# Editing a minibinder against a DUF1844 protein

A histidine sits at the heart of this binding site, on a helix that offers acidic side chains to one side of it and leucines and an arginine to the other. The target is a DUF1844 domain-containing protein from Planctomycetota. Every structure here is predicted, and every outcome is computed from those structures rather than measured.

Target sequence: MSETEATILSRLVDPETPTLSEEAARSILAMRFSADDEATMHVLLDKANAGTITPDEQEVADTYERIGHMLALMQSKARLSLKDSPSAA

Starting minibinder, 92 residues: MNKEEKKEKIKERVSKLLEKAGKEKGINPKVVERVKESLKTYLVAQFNILEKVNKEEVEAVDLKRGLGIEKMLFGDKVAEEIIEIFEEVISE

This is the structural model for those sequences.
């Protein structure tokens, strides 16, 4: 299950084809979780560690982690697209 | 080592690291287990990306940005150790 997810994600990113325009790549690199989202993540992790997290709250925490990983992969694609543009040629 | 062996070694070494750090810091084992499984998926995805680029582009794969939960839960040192494990295994 997790191996399938990783394989699909890596094909989606497609690092051999650095096709993002400079403008799109820079927009992706600027994306961040808001301060409110970071505070929510801390609260959810504290609850999970204390054993008081509800199933719905755990789903939100898991969602934050997955989205954070997806963003980091997109940002890897963005950085590869910028390195391969005019300066690489 | 072939690609599949490197992926398994990365997953095994980070699992041991998080289990040890979790015990030392008193982190709920259920939390450690959930984060371990998610981290393994992320690192394998980054490994697959790295396999498709040359060595000079390794810095473009920024593992650190995806380790937010690990830093919040285990601290900066453990997050750096995850990166060190990844880099050591890929260079074999």
């Amino acid at each position: 299950m997790s191996e399938t997810e990783a394989t699909i994600l890596s094909r989606l990113v497609d690092p051999e084809t650095p096709t993002l325009s400079e403008e799109a790549a820079r927009s992706i690199l600027a994306m961040r979780f808001s301060a409110d989202d970071e505070a929510t993540m801390h609260v959810l992790l504290d609850k999970a560690n204390a054993g008081t997290i509800t199933p719905d709250e755990q789903e939100v925490a898991d969602t934050y982690e997955r989205i954070g990983h997806m963003l980091a992969l997109m940002q890897s694609k963005a950085r590869l697209s910028l390195k391969d543009s005019p300066s690489a040629a | 080592m072939n690609k599949e062996e490197k992926k398994e070694k990365i997953k095994e070494r980070v699992s041991k690291l998080l289990e040890k750090a979790g015990k030392e810091k008193g982190i709920n084992p259920k939390v450690v287990e959930r984060v371990k499984e998610s981290l393994k998926t992320y690192l394998v995805a980054q490994f697959n990306i790295l396999e498709k680029v040359n060595k000079e582009e390794v810095e473009a794969v920024d593992l650190k940005r995806g380790l937010g939960i690990e830093k919040m839960l285990f601290g900066d040192k453990v997050a750096e150790e995850i990166i060190e494990i990844f880099e050591e295994v890929i260079s074999e």

That histidine is target His69, met by Ser38 and Tyr42 from the binder's second helix and Gly66 from its fourth. Each candidate edits the best binder so far, called the template, and is compared with it.

## Tyr42Trp/Ala45Ile/Glu57Leu

Tyr42Trp/Ala45Ile/Glu57Leu ranks far lower and is dropped. In helix 2, binder Tyr42 lies against target His69, Ala72 and Leu73, whereas tryptophan keeps only His69. Nearby, Ile45 loses target Leu9. Leu57 removes a charge near target Asp84. Crowding along helix 2 is plausible, but no single edit can be blamed.

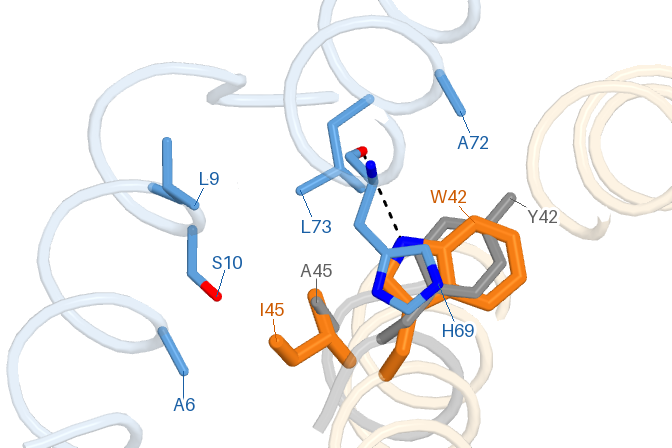
Ala45Ile and Tyr42Trp, old side chains gray and new orange, with target residues including Ala6, His69 and Leu73 in blue. In every panel, a dashed line is a polar contact in that particular model; the text follows the consensus of the predictions, so the two can differ.

## Ile69Phe

Ile69Phe is expected to help and becomes the template. This helix 4 isoleucine touches target Met41, Leu45 and Glu65; phenylalanine keeps the last two and reaches Ala61 and Tyr64. The broad ring probably fills this largely nonpolar patch better.

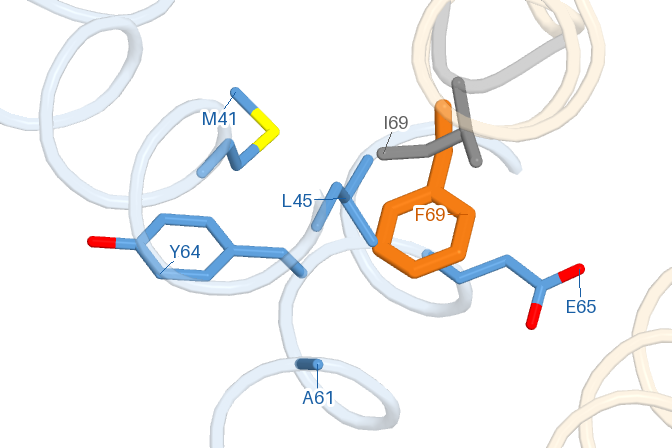
Ile69Phe among target Met41, Leu45, Ala61, Tyr64 and Glu65.

## Glu59Asp

Glu59Asp ranks higher and is carried forward. In helix 3, glutamate only grazes target Arg79 and Lys83, while aspartate settles against Arg79. The shorter acid may sit better beside that positive charge, although distant binder Asn28 also gains hydrogen bonds to target Asn49.

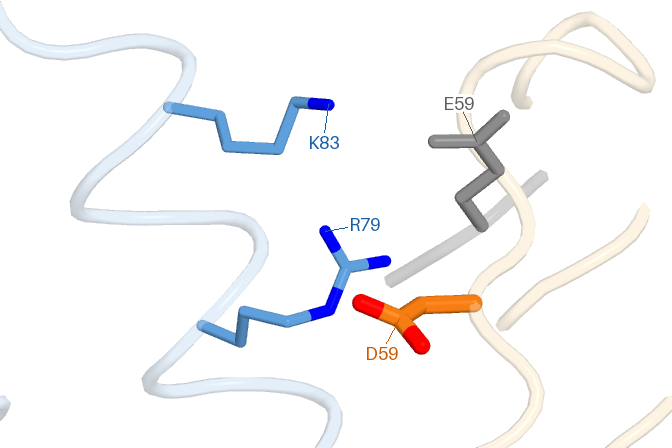
Glu59Asp beside target Arg79 and Lys83.

## Phe69Ile

Phe69Ile is predicted to be harmful, so phenylalanine stays. In the template the ring spans target Met41, Leu45, Ala61, Tyr64 and Glu65; isoleucine retains only Leu45. This reversal supports the idea that the patch rewards broad coverage.

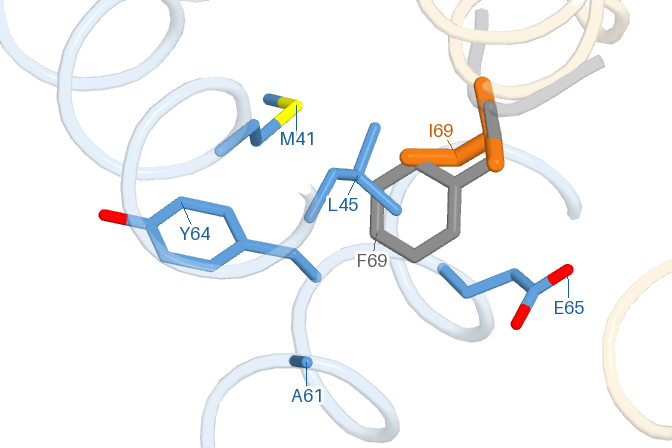
Phe69Ile with target Met41, Leu45, Ala61, Tyr64 and Glu65.

## Ile27Leu/Asn48Gly/Ile49Leu

Ile27Leu/Asn48Gly/Ile49Leu ranks lower and is set aside. Binder Leu49 trades target Leu73 for a wider patch, and Leu27 meets target Asn49, but binder Asn28 loses its bonds there. Gly48 nearly leaves target Ser10 and, being flexible, may loosen helix 2.

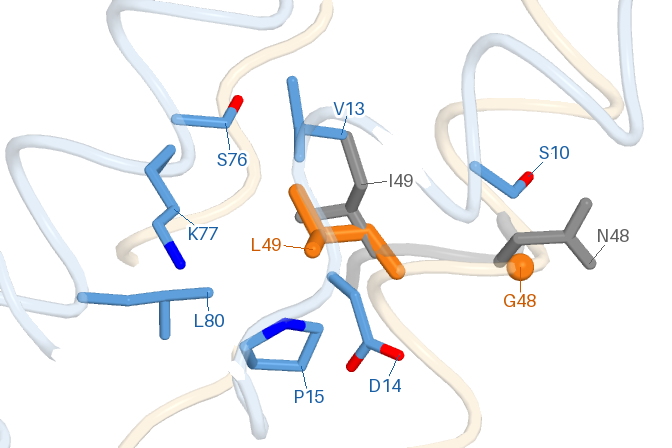
Ile49Leu and Asn48Gly near target Ser10, Val13, Pro15 and Leu80.

## Lys11Leu/Ile49Ala/Met72Lys

Lys11Leu/Ile49Ala/Met72Lys is expected to hurt greatly, and the template stands. Leu11 gives up a salt bridge to target Glu3, and Ala49 loses target Val13 and Leu73. Lys72 pairs with target Glu38 but leaves Met41 and His42. The new charge pair apparently cannot repay these losses.

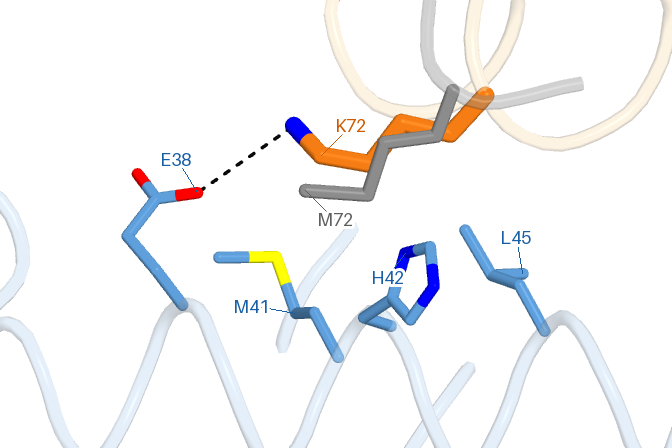
Met72Lys beside target Glu38, Met41, His42 and Leu45.

## Val53Ala

Val53Ala is predicted to be harmless but is not adopted. Either side chain reaches target Leu80 from this binder loop, suggesting that valine's extra bulk contributes little.

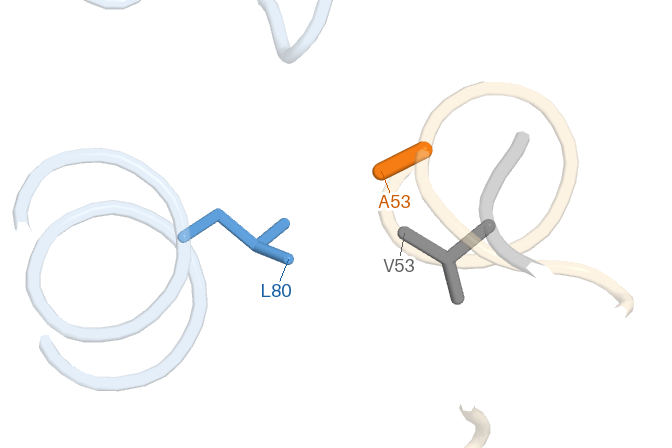
Val53Ala next to target Leu80.

## Ala45Trp

With Ala45Trp, the candidate ranks far lower and is discarded. Tryptophan keeps alanine's partners, target Ala6 and Leu73, and adds Ser10, but binder Thr41 and Val44 lose Ala6. The rigid ring probably wedges this stretch of helix 2 away.

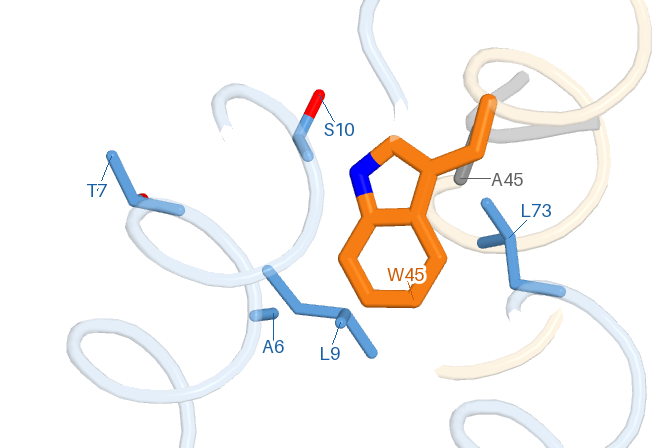
Ala45Trp among target Ala6, Ser10 and Leu73.

## Val31Ile/Glu37Ala/Ile49Lys

Val31Ile/Glu37Ala/Ile49Lys is predicted to be very harmful and goes no further. In the template, binder Val31 touches target Ala48, Ile49 touches target Val13 and Leu73, and Glu37 has no consistent partner. The candidate cannot be placed reliably, so blaming lysine's charge on a nonpolar surface remains a guess.

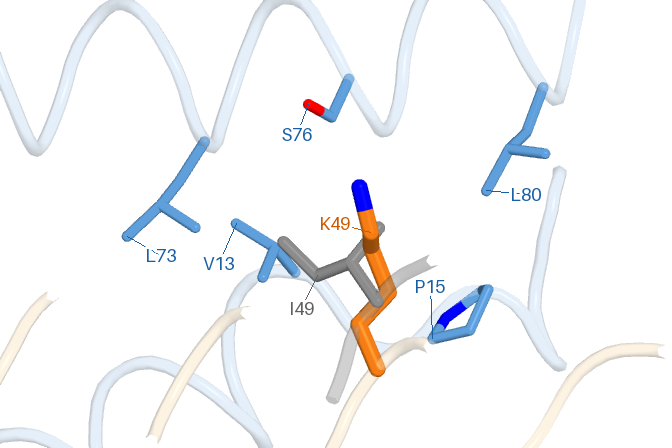
Ile49Lys with target Val13, Pro15 and Leu73.

## Arg34His/Gln46Asn/Leu50Val

Arg34His/Gln46Asn/Leu50Val ranks about level, leaving the template unchanged. Binder His34 stays against target Gln58 and replaces a salt bridge to Asp62 with a hydrogen bond. The shorter Asn46 loses its bond to target Ser76, and Val50 gives up a marginal contact. Gains elsewhere, including binder Asp59 pairing with target Lys83, may compensate.

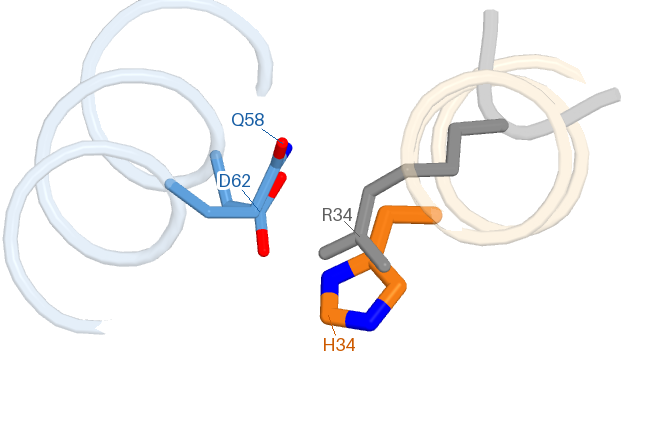
Arg34His beside target Gln58 and Asp62.

## Lys11Asn

Lys11Asn is expected to hurt, so lysine remains. From helix 1, it forms a salt bridge with target Glu3 that the short, neutral asparagine cannot make. That loss may explain the result, though binder Ser38 and Ile49 also lose contacts.

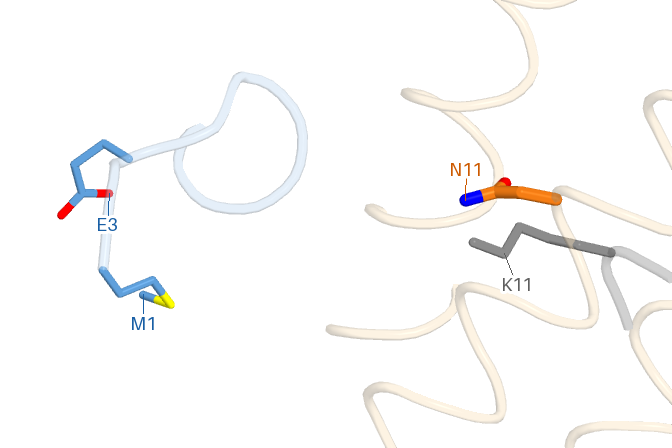
Lys11Asn near target Met1 and Glu3.

## Ile27Lys

Ile27Lys leaves the ranking much the same and is not kept. Both residues merely brush target Asn49 from a binder loop, which is probably exposed enough to accept a charge.

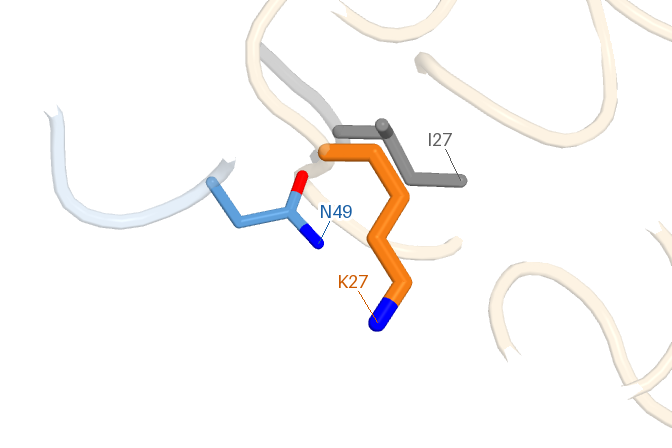
Ile27Lys next to target Asn49.

## Gly66Leu

Gly66Leu ranks far lower, and glycine stays. Its backbone in helix 4 hydrogen-bonds to target His69; leucine loses that bond and finds no stable partner. Having no side chain probably lets glycine approach the histidine closely.

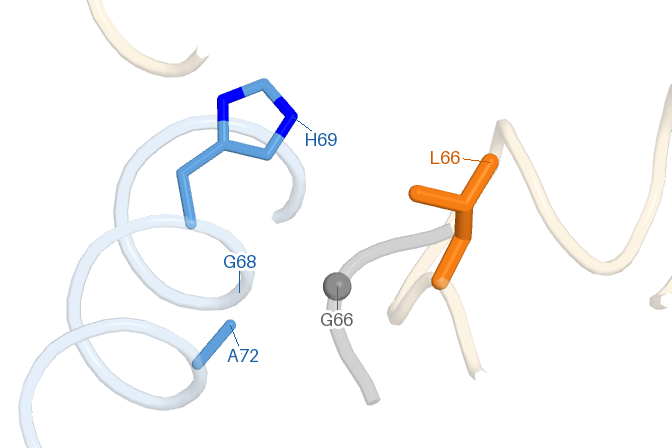
Gly66Leu facing target Gly68, His69 and Ala72.

## Asp62Pro

Asp62Pro is predicted to be helpful and joins the template. Proline surrenders a salt bridge to target Arg79, yet still rests against Ser76 and Arg79 and adds Gln75. Binder Arg65 gains hydrogen bonds to target Gln75 and the Leu29 backbone. Proline's restricted backbone may hold this loop in a favorable shape.

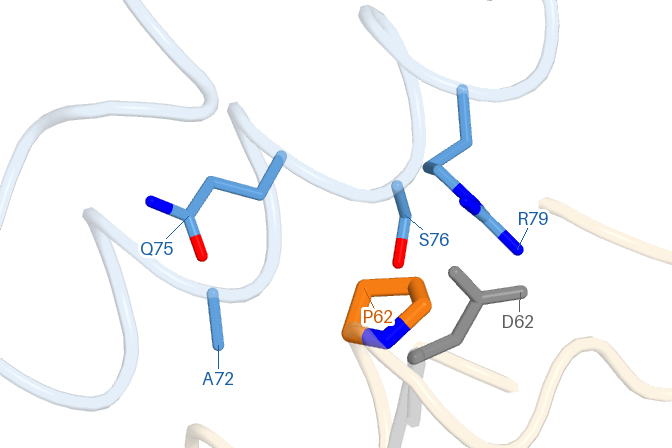
Asp62Pro beside target Gln75, Ser76 and Arg79.

## Val53Lys

Val53Lys is expected to make little difference, and valine is retained. Lysine loses target Pro15 but still touches Leu80. As with alanine, the result suggests a tolerant loop position.

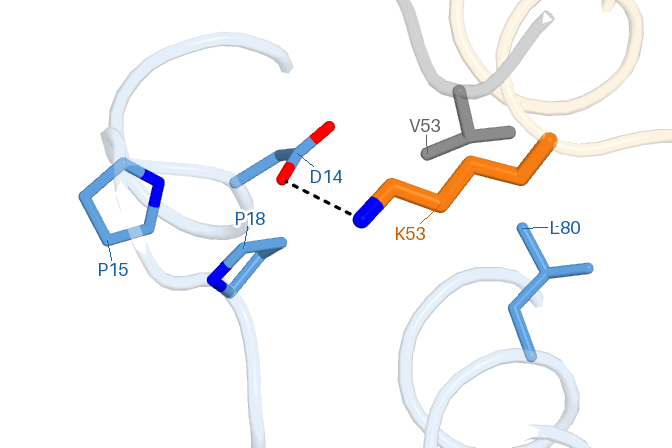
Val53Lys near target Pro15 and Leu80.

## Ile27Thr/Ala45Met/Asp59Gln

Ile27Thr/Ala45Met/Asp59Gln ranks higher, and all three edits are carried forward. Binder Met45 keeps target Ala6 and Leu73 and adds Met1, perhaps flexing where tryptophan cannot. Thr27 stays marginal, Gln59 loses a salt bridge to target Arg79, and binder Leu50 and Val61 gain contact with target Leu80. The credit belongs to the combination.

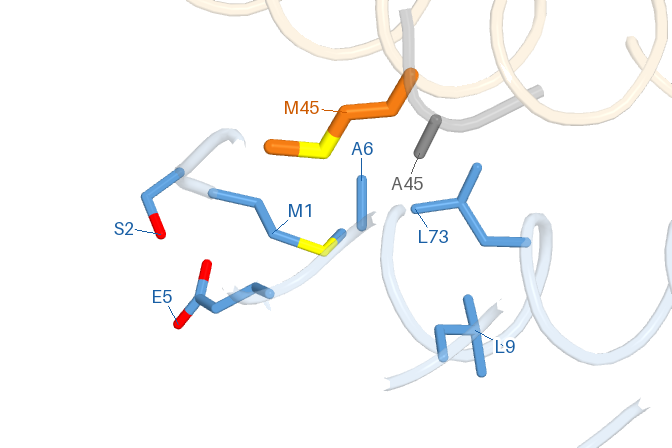
Ala45Met among target Met1, Ala6 and Leu73.

## Arg34Met/Phe69His/Leu73Gly

Arg34Met/Phe69His/Leu73Gly is expected to hurt badly and is rejected. It removes the charge paired with target Asp62, makes the ring at binder position 69 more polar, and deletes a side chain covering target Leu45. No dependable placement emerges, so the new contacts are unknown.

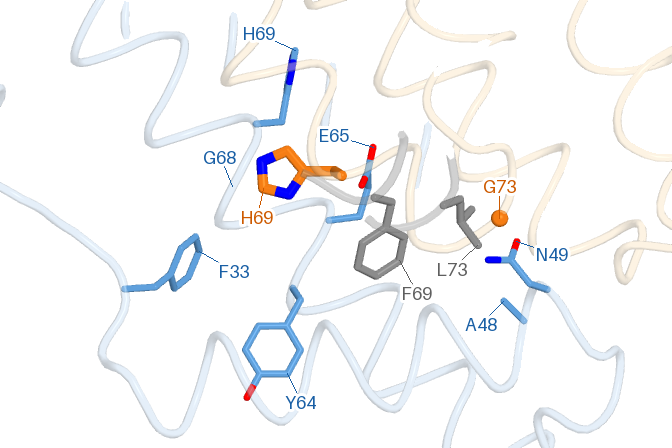
Phe69His and Leu73Gly with target Ala48, Tyr64 and Glu65.

## Leu73Met

Leu73Met ranks far lower, so the binder keeps its helix 4 leucine. Both side chains touch target Leu45, and the contacts do not explain the large drop.

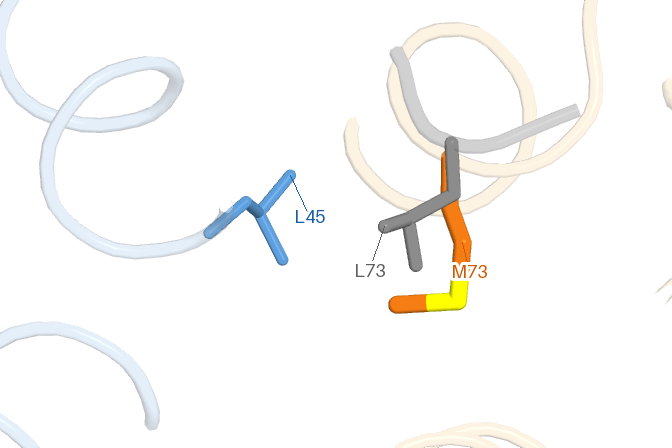
Binder Leu73Met beside target Leu45.

## Asn28Gln/Arg34Asn/Met72Tyr

Asn28Gln/Arg34Asn/Met72Tyr is predicted to be harmful and is not adopted. Binder Gln28 shifts its hydrogen bonds from target Asn49 to nearby backbone, and Asn34 swaps the salt bridge to target Asp62 for a hydrogen bond. Tyr72 bonds to target Asp46 but leaves Glu38 and Met41. The new polar contacts seem not to offset what is lost.

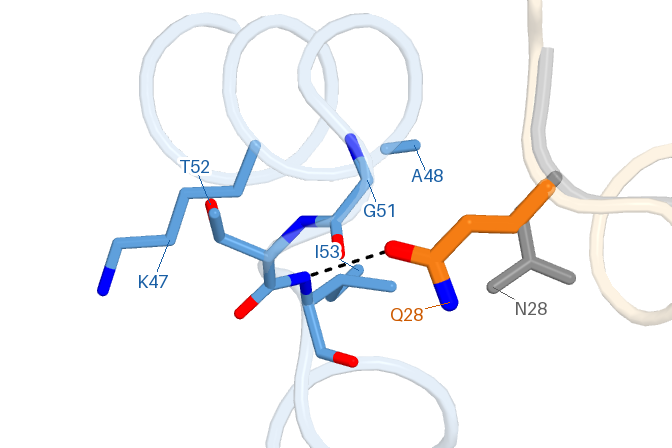
Asn28Gln near target Ala48, Gly51, Thr52 and Ile53, with the old binder laid onto the new pose.

## The resulting design

The best design comes from the Ile27Thr/Ala45Met/Asp59Gln candidate and ranks far higher than the start, with a confidently predicted interface. Altogether it carries Ile27Thr/Ala45Met/Glu59Gln/Asp62Pro/Ile69Phe.

Final sequence: MNKEEKKEKIKERVSKLLEKAGKEKGTNPKVVERVKESLKTYLVMQFNILEKVNKEEVQAVPLKRGLGFEKMLFGDKVAEEIIEIFEEVISE

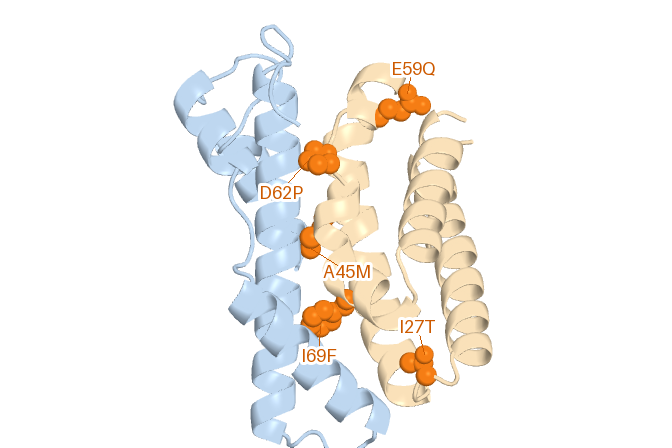
The final complex, target pale blue and binder pale orange, with side chains that differ from the start as orange spheres.

## What this target wants

On binder helix 4, the predictions favor glycine at 66 against target His69, phenylalanine at 69 across the Met41 and Leu45 patch, and leucine at 73. Binder Met72 covers the same patch, though it is only edited in combination. The preceding loop favors proline at 62, and helix 1 prefers lysine at 11.

On helix 2, the favored designs keep Tyr42 and Ile49 against target Leu73, with alanine or flexible methionine at 45. Binder Asn28 and Arg34 supply polar links to target Asn49 and Asp62. Support for these choices comes mostly from combined edits. Binder positions 27 and 53 appear tolerant.

The predictions argue against leucine at binder position 66, tryptophan at 45, methionine at 73 and isoleucine at 69, and more tentatively against trading nonpolar packing for charge at 49 or 72.